# Swapping side chains in a minibinder against an SsgA family protein

The target is an SsgA family sporulation and cell division regulator from Nonomuraea typhae: MREVTISQGLTMWTARHGDGGLHAWLHFDVDEPFEVELELLLDGSTFVSWVFDRSLLARGAEEPAGEGRVRIAPHVVPGFLLLELYLAGEGAEPIRCSASALVIADFVARTHVAAPLELAEGLAAVELEDFLVGLLGEGAA

The starting binder is a 78-residue miniprotein: SYPELAQRRLKAVLEEKGQQFELEDDETVVIIELEDGEVRFGFRPADSDPDDYEATPISEMSASQVYRAVLSAARMLR

Modelled complex:
């Protein structure tokens, strides 16, 4: 059980969804401070998720950006982001949807309060140095 | 940024100690190599041809990807 997690619910709207959109959640864990998880509830009660660098949410809000199976861009409608979410499997069409830019920006801001980038990079640097010490065979004691 | 730090630190080690490190467990080999001034991470099955892998330069990786690659390699040292 992780000590600190942040979860934010949001609605994702598609062109083909004729009602209130899809339920989704963004998750952040302080112990995995570079990444976020986007979880989406599809029709038929199936959950799918994508894990990507939390910086993608900020970059995609300013200009088109991608990482692996996730693409994010500003929507032509102010206040929204466009997302393309690729499912595992050959030939599948991505899920193309939009979500509130403000909700996503607030989530990103909360992740930086809980785990500032300097803290995340400091923890990663310690792990890197421990690895390098072990790799070179020098004992730390 | 963390990817830039990892690039600098691993490059310095690779330049002093050799152009490549391999770390493995029962299933996977992690390759860390220096090519054209860039540090690259590669992964292959442990029972595969040693040359049968593709490596990705740190400049094409996100912070989360570099972090996970380093942790994976570190676990193999144990």
């Amino acid at each position: 059980m992780r000590e600190v997690t942040i979860s934010q619910g949001l609605t994702m709207w598609t062109a083909r969804h004729g009602d209130g959109g899809l339920h989704a959640w963004l998750h952040f864990d302080v112990d995995e401070p570079f990444e976020v998880e986007l979880e989406l509830l599809l029709d038929g009660s199936t959950f799918v998720s994508w894990v990507f660098d939390r910086s993608l949410l900020a970059r995609g809000a300013e200009e088109p950006a991608g990482e692996g199976r996730v693409r994010i861009a500003p929507h032509v409608v102010p206040g929204f982001l466009l997302l393309e979410l690729y499912l595992a499997g050959e030939g599948a069409e991505p899920i193309r949807c939009s979500a509130s830019a403000l909700v996503i920006a607030d989530f990103v801001a909360r992740t930086h309060v809980a785990a500032p980038l300097e803290l995340a990079e400091g923890l990663a640097a310690v792990e890197l140095e421990d690895f390098l010490v072990g790799l070179l065979g020098e004992g730390a004691a | 940024s963390y990817p830039e730090l990892a690039q600098r630190r691993l490059k310095a080690v690779l330049e002093e100690k050799g152009q490549q490190f391999e770390l493995e467990d029962d299933e996977t080999v992690v390759i860390i190599e220096l090519e054209d001034g860039e540090v690259r991470f590669g992964f292959r099955p442990a029972d595969s041809d040693p040359d049968d892998y593709e490596a990705t330069p740190i400049s094409e990786m996100s912070a989360s990807q570099v972090y996970r690659a380093v942790l994976s390699a570190a676990r193999m040292l144990r």

The site has two parts. A helical stretch of the target presents the hydrophobic side chains Leu128, Phe131, Leu132, Leu135 and Leu136, with Glu127 and Glu129 alongside. Nearby, its loops and strands surround Phe34 with the acidic Asp31, Glu32, Glu35, Asp53 and Glu67. The binder's first helix and two of its strands meet the hydrophobic stretch, while its second helix spans both parts.

Every structure and outcome here is a computed prediction, and none has been tested by experiment. Each round starts from the best design so far and is compared with it.

## Round 1: V13Y + A74S

The binder's Val13, in the first helix, touches target Leu136, and its Ala74, in the second, rests against target Phe131. Applied together, V13Y + A74S are predicted to be neutral for binding.

Tyr13 reaches target Leu135 as well as Leu136, and Ser74 stays against Phe131. Binder Leu10 and Phe21 pick up Phe131, but Lys17 loses Leu136. Gains and losses may cancel, and neither swap is kept.

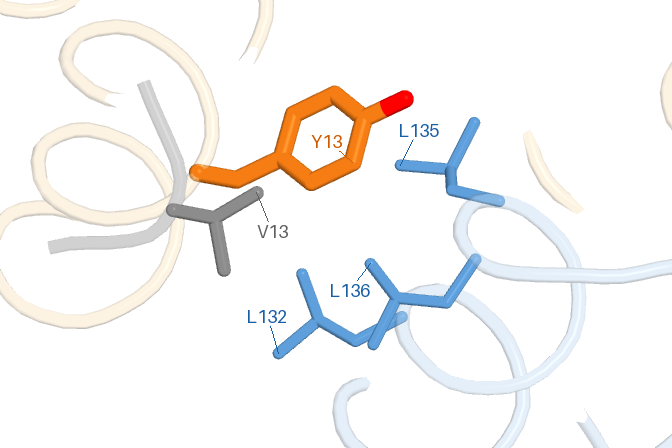
V13Y near target Leu132, Leu135 and Leu136, with the old side chain in gray, the new one in orange and target residues in blue. The close-ups each come from a single predicted structure, whose polar contacts are dashed; only those that persist from model to model count as bonds in the text.

## Round 2: E24P

Binder Glu24 lies in the first strand and has no lasting contact with the target. The E24P variant matches the best design so far in predicted affinity.

Pro24 is no more involved. Proline can disrupt a strand, but this position seems to accommodate it. The glutamate stays.

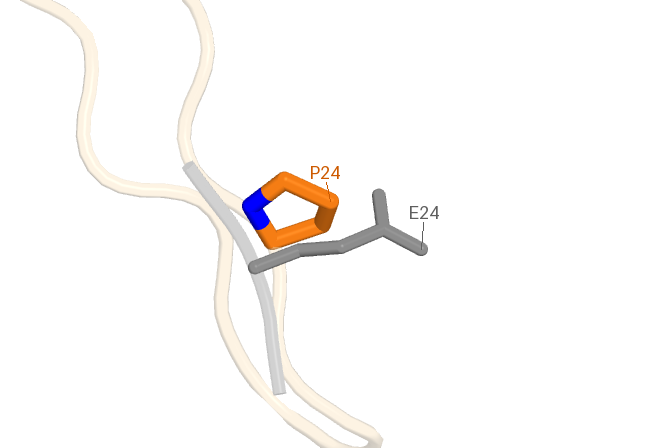
E24P, with no target residue close enough to draw.

## Round 3: K17F

Lys17, in the binder's first helix, leans against target Leu136. Set beside the best design so far, K17F comes out equivalent in modelled binding.

Phe17 touches the same leucine, while binder Tyr67 loses contact with target Glu127. The hydrocarbon stem of lysine may already supply what Leu136 can use, so Lys17 remains.

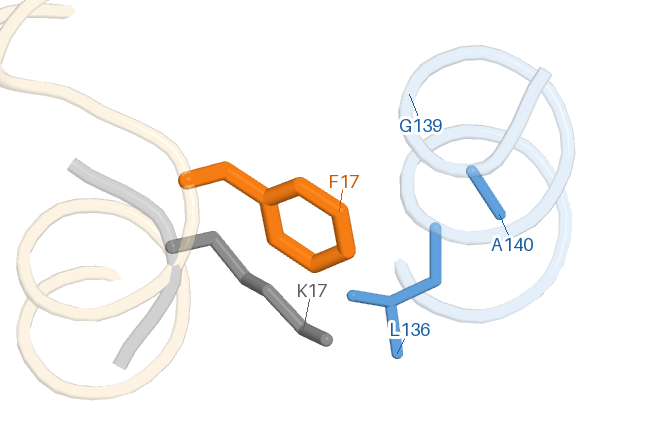
K17F near target Leu136, Gly139 and Ala140.

## Round 4: A74T

Binder Ala74, against target Phe131, now becomes threonine. The predicted result is no change in binding.

Thr74 keeps that contact, and binder Leu10 also meets Phe131. There appears to be room for a slightly larger side chain, but no reward for it. The swap is set aside.

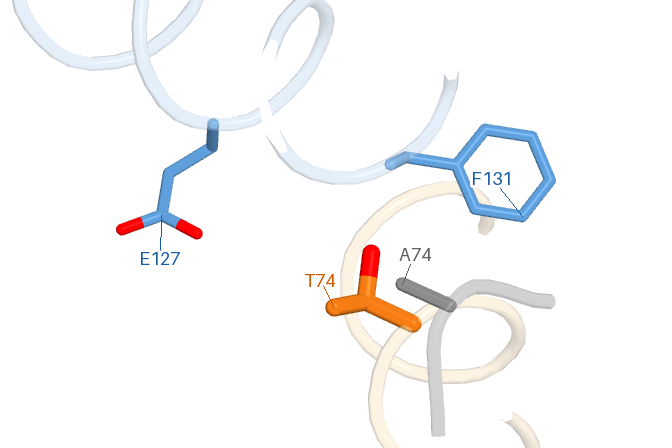
A74T near target Glu127 and Phe131.

## Round 5: A73K

Ala73, in the binder's second helix, also touches target Phe131. I'd call A73K neutral for predicted binding.

Lys73 has no stable target contact, and the interface shifts. Binder Tyr2 and Leu5 lose target Leu128, and Ile32 loses Phe131, while binder Arg9, Ser64 and Gln65 gain packing with target Glu129, Glu35 and Glu67, respectively. The exchange seems to balance out, and Ala73 stays.

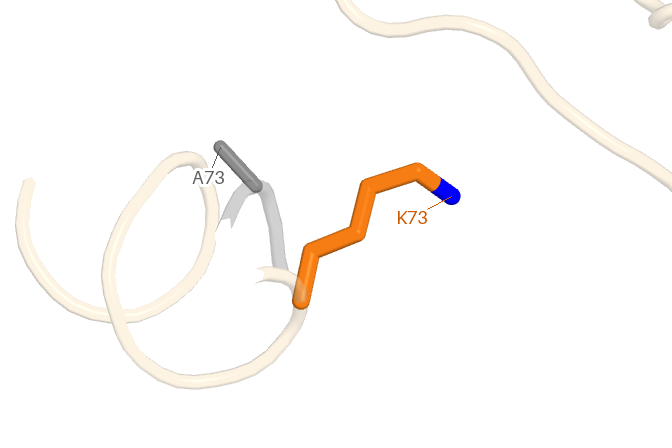
A73K, with the old binder laid onto the new pose and no target residue close enough to draw.

## Round 6: A63N

Ala63, at the start of the binder's second helix, touches target Phe34 and hydrogen bonds through its backbone to target Asp53. Following A63N, predicted affinity increases.

Asn63 keeps both interactions, and binder Gln65 now meets target Glu67. That contact also appeared in round 5 without a net benefit, so the contacts do not clearly explain the gain. A63N is carried forward.

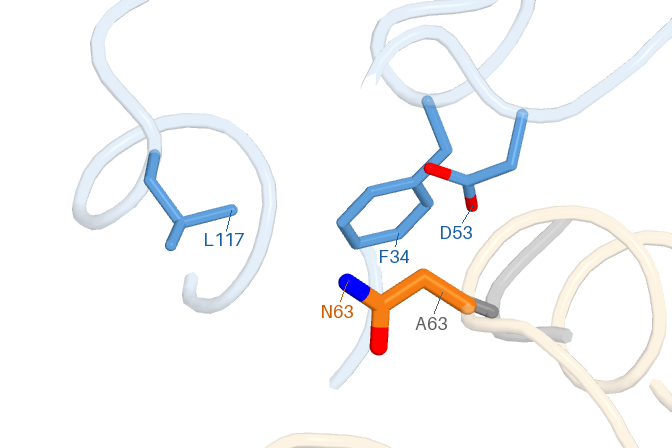
A63N near target Phe34, Asp53 and Leu117.

## Round 7: L10Q

In the current design, Leu10 of the binder's first helix only grazes target Phe131 and Leu132. Applied to this binder, L10Q is predicted to be strongly detrimental to binding.

The variant cannot be placed on the target with confidence, so there are no new contacts to read. Leucine may help pack the binder's own helix beside the hydrophobic stretch, a job that a polar amide would do poorly. Leu10 is retained.

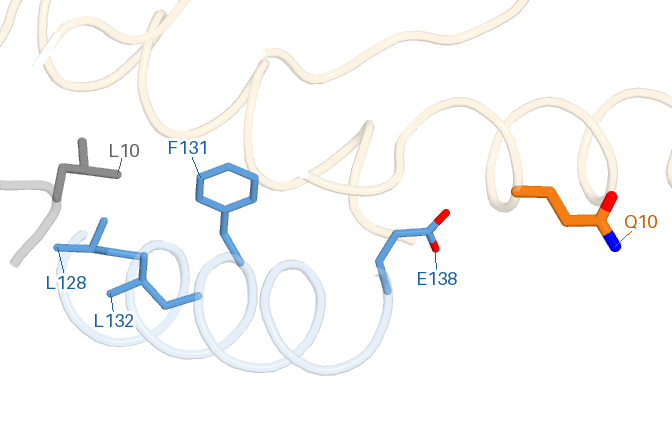
L10Q, with the variant laid onto the earlier design's pose, near target Leu128, Phe131, Leu132 and Glu138.

## Round 8: R9A + L71Y

Binder Arg9 lies across target Leu128 and Leu132 and forms a salt bridge with Glu129. Binder Leu71, in the second helix, touches target Glu127. The R9A + L71Y variant has lower predicted affinity than the best design so far.

Ala9 keeps only Leu132, and Tyr71 finds no steady partner. Binder Ala6 gains target Leu128, and Leu10 settles against Phe131 and Leu132, evidently without making up the difference. Arginine's combination of a greasy stem and a charged tip is a plausible loss, but either swap could be responsible. Both are dropped.

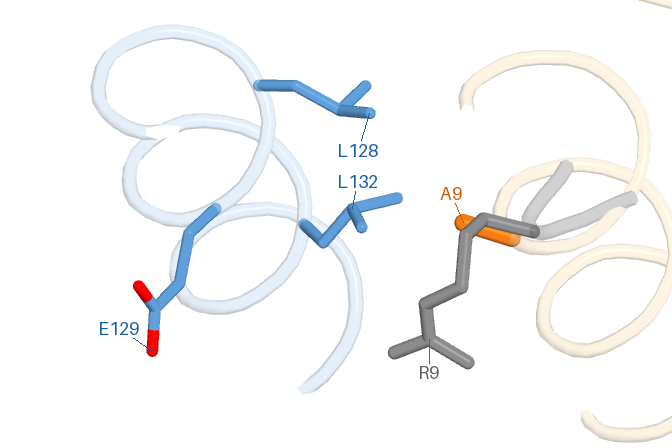
R9A near target Leu128, Glu129 and Leu132.

## Round 9: S64A

Ser64, early in the binder's second helix, touches target Phe34 and Asp53, with a backbone hydrogen bond to the latter. Against the best design so far, S64A comes out better in modelled binding.

Ala64 preserves all of this and adds target Glu35, while binder Tyr67 gains target Pro33. The backbone bond needs no hydroxyl, and alanine probably both steadies the helix and sits more comfortably beside Phe34. S64A joins A63N.

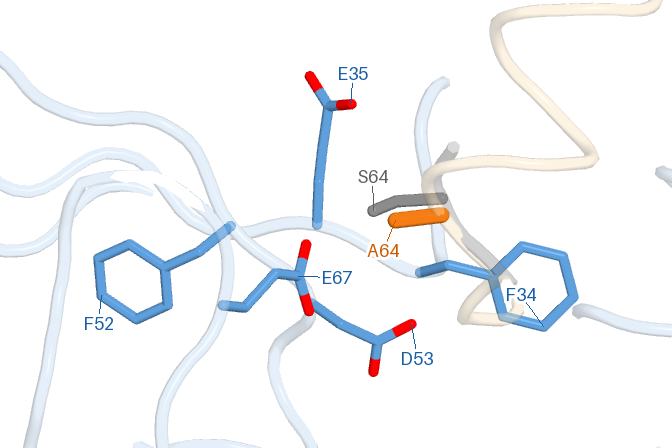
S64A near target Phe34, Glu35, Phe52, Asp53 and Glu67.

## Round 10: R78F

The binder's last residue, Arg78, just brushes target Glu127. When it becomes phenylalanine, the expected outcome for binding is no change.

Phe78 makes no lasting contact. This end of the chain probably contributes little with either side chain, and Arg78 stays.

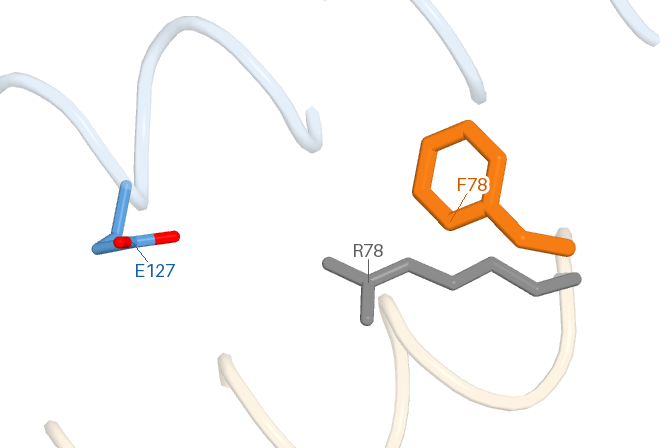
R78F near target Glu127.

## Round 11: A74M

Binder Ala74, still against target Phe131, is swapped for methionine. On the prediction, I'd call A74M a loser for binding.

Met74 still touches Phe131, but binder Tyr67 loses target Pro33. Since serine (alongside V13Y) and threonine were tolerated, the likely problem is size: a long side chain may nudge the helix away from its seat. Alanine is kept.

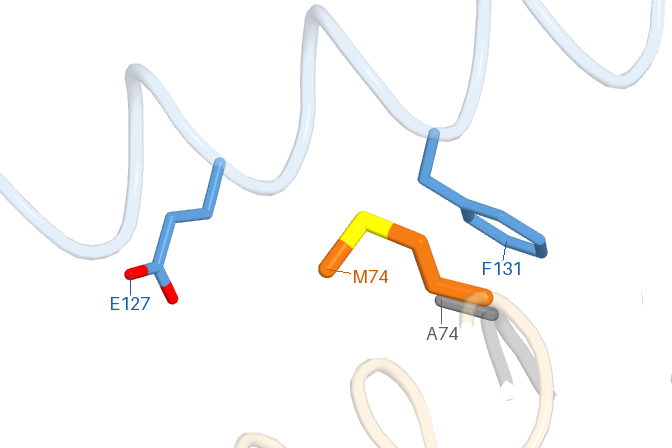
A74M near target Glu127 and Phe131.

## Round 12: R68V

Arg68, in the binder's second helix, forms salt bridges with target Glu32 and Glu35. Following R68V, predicted affinity falls sharply.

Val68 hardly reaches Glu35, and binder Ser62 loses its hydrogen bond to target Glu67. The swap removes a positive charge facing an acidic patch and also introduces a β-branched residue, which helices accommodate poorly. Either could contribute, and this round cannot separate them. The swap is discarded.

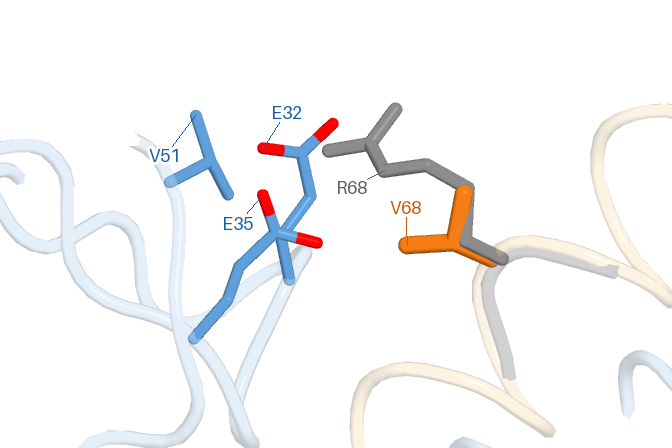
R68V near target Glu32, Glu35 and Val51.

## Round 13: V70A

Val70, midway along the binder's second helix, nestles against target Leu128 and Phe131. Here V70A is predicted to be detrimental to binding.

Ala70 loses Leu128 and only skims Phe131. Binder Tyr67 gains a hydrogen bond to target Glu127, but that apparently cannot pay for the gap in the hydrophobic packing. Val70 remains.

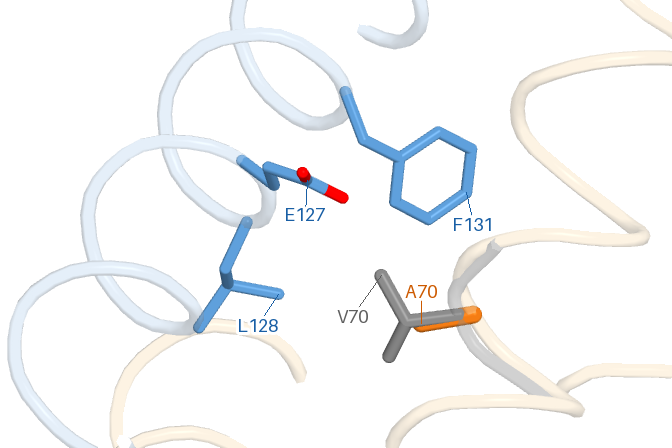
V70A near target Glu127, Leu128 and Phe131.

## Round 14: L23A + V70L

Binder Leu23, in the first strand, touches target Phe131, and Val70 contacts both Leu128 and Phe131. The L23A + V70L variant shows decreased predicted affinity.

Ala23 loses touch with the target, and Leu70 holds only Phe131. Binder Tyr2 loses target Leu128, and Leu77 loses Gly134 and Leu135, although Val13 gains Leu135 and Phe21 gains Phe131. Redistributing bulk around Phe131 seems to spoil the fit, but the cost cannot be assigned to one swap. Neither is kept.

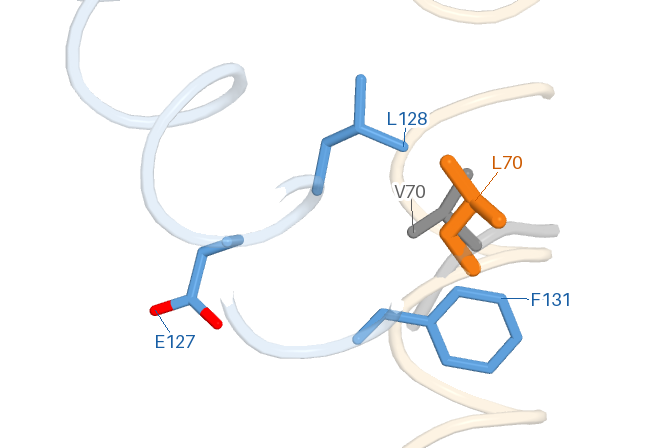
V70L near target Glu127, Leu128 and Phe131.

## Round 15: Y2N + R9F

Binder Tyr2 touches target Phe34, Ala124 and Leu128, linking the two parts of the site. Binder Arg9 covers target Leu128 and Leu132 and pairs with Glu129. Compared with the best design so far, Y2N + R9F comes out far worse in modelled binding.

No reliable placement emerges for this variant. Asparagine lacks tyrosine's broad ring, and phenylalanine cannot form a salt bridge, so the first helix may lose its footing. Their separate effects are unknown, and both swaps are dropped.

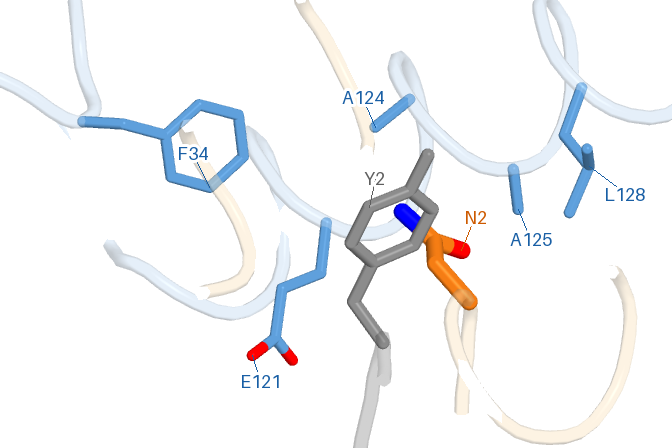
Y2N near target Phe34, Glu121, Ala124, Ala125 and Leu128.

## Round 16: Y67H + L71R

Binder Tyr67 touches target Pro33, Phe34, Ala124 and Glu127, and hydrogen bonds to the backbone of Asp31. One helical turn away, binder Leu71 touches target Glu127. With Y67H + L71R, the predicted outcome for binding is an improvement.

His67 keeps target Phe34 and Ala124 and hydrogen bonds to Glu127. Arg71 takes over the bond to the Asp31 backbone and forms salt bridges with target Glu32 and Glu127. A positive side chain plausibly suits this acidic spot better than leucine, and the smaller ring may make room for it. The credit belongs to the pair, and both are carried forward.

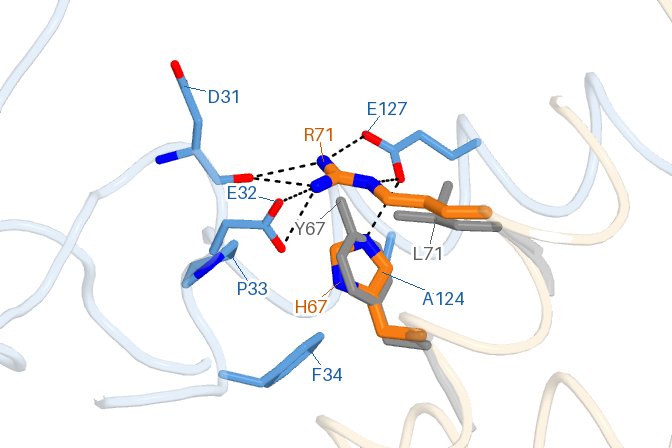
Y67H + L71R near target Asp31, Glu32, Pro33, Phe34, Ala124 and Glu127.

## Round 17: R68A

In the current design, binder Arg68 pairs only with target Glu35. I'd call R68A neutral for predicted binding.

Ala68 has no steady target contact, so that salt bridge appears dispensable here. The contrast with R68V may arise because alanine suits a helix better than valine, or because Arg71 now engages target Glu32. Both the residue and its background differ, so the question stays open. Arg68 is retained.

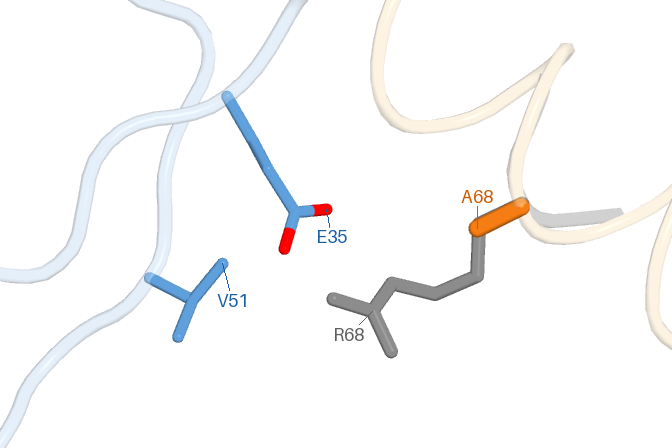
R68A near target Glu35 and Val51.

## The final design

The best design overall carries A63N + S64A + Y67H + L71R. It is predicted to bind far better than the start, with a confidently modelled interface.

Its sequence is: SYPELAQRRLKAVLEEKGQQFELEDDETVVIIELEDGEVRFGFRPADSDPDDYEATPISEMSNAQVHRAVRSAARMLR

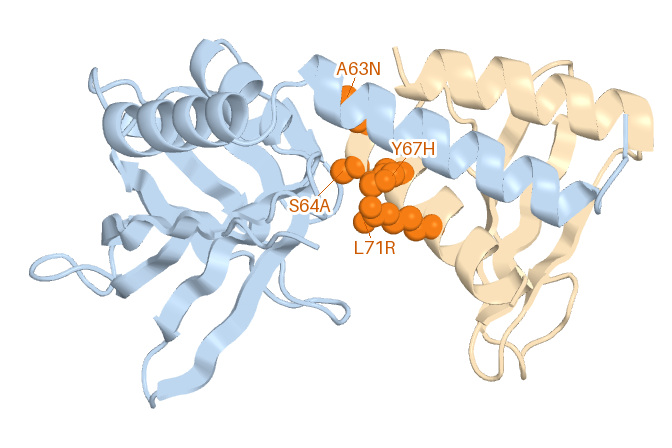
The final complex, with the target in pale blue, the binder in pale orange and the side chains that differ from the start as orange spheres.

## What this target wants from a binder

The predictions favor close hydrophobic packing around target Leu128, Phe131 and Leu132. On the binder, that means valine at 70, a small residue at 74 and leucine at 10, however light its direct contact. Tyr2, Arg9 and Leu23 also look worth keeping, though each was changed only as part of a pair.

Around target Phe34 and the acidic residues, the predictions favor Asn63 and Ala64, whose backbones bond to target Asp53. They also favor His67 with Arg71, which together engage target Asp31, Glu32 and Glu127. The swaps tried at binder positions 17, 24, 73 and 78 make little predicted difference.

They argue against glutamine at 10, alanine at 70, methionine at 74 and valine at 68, although alanine is tolerated at 68 in the design carrying His67 and Arg71.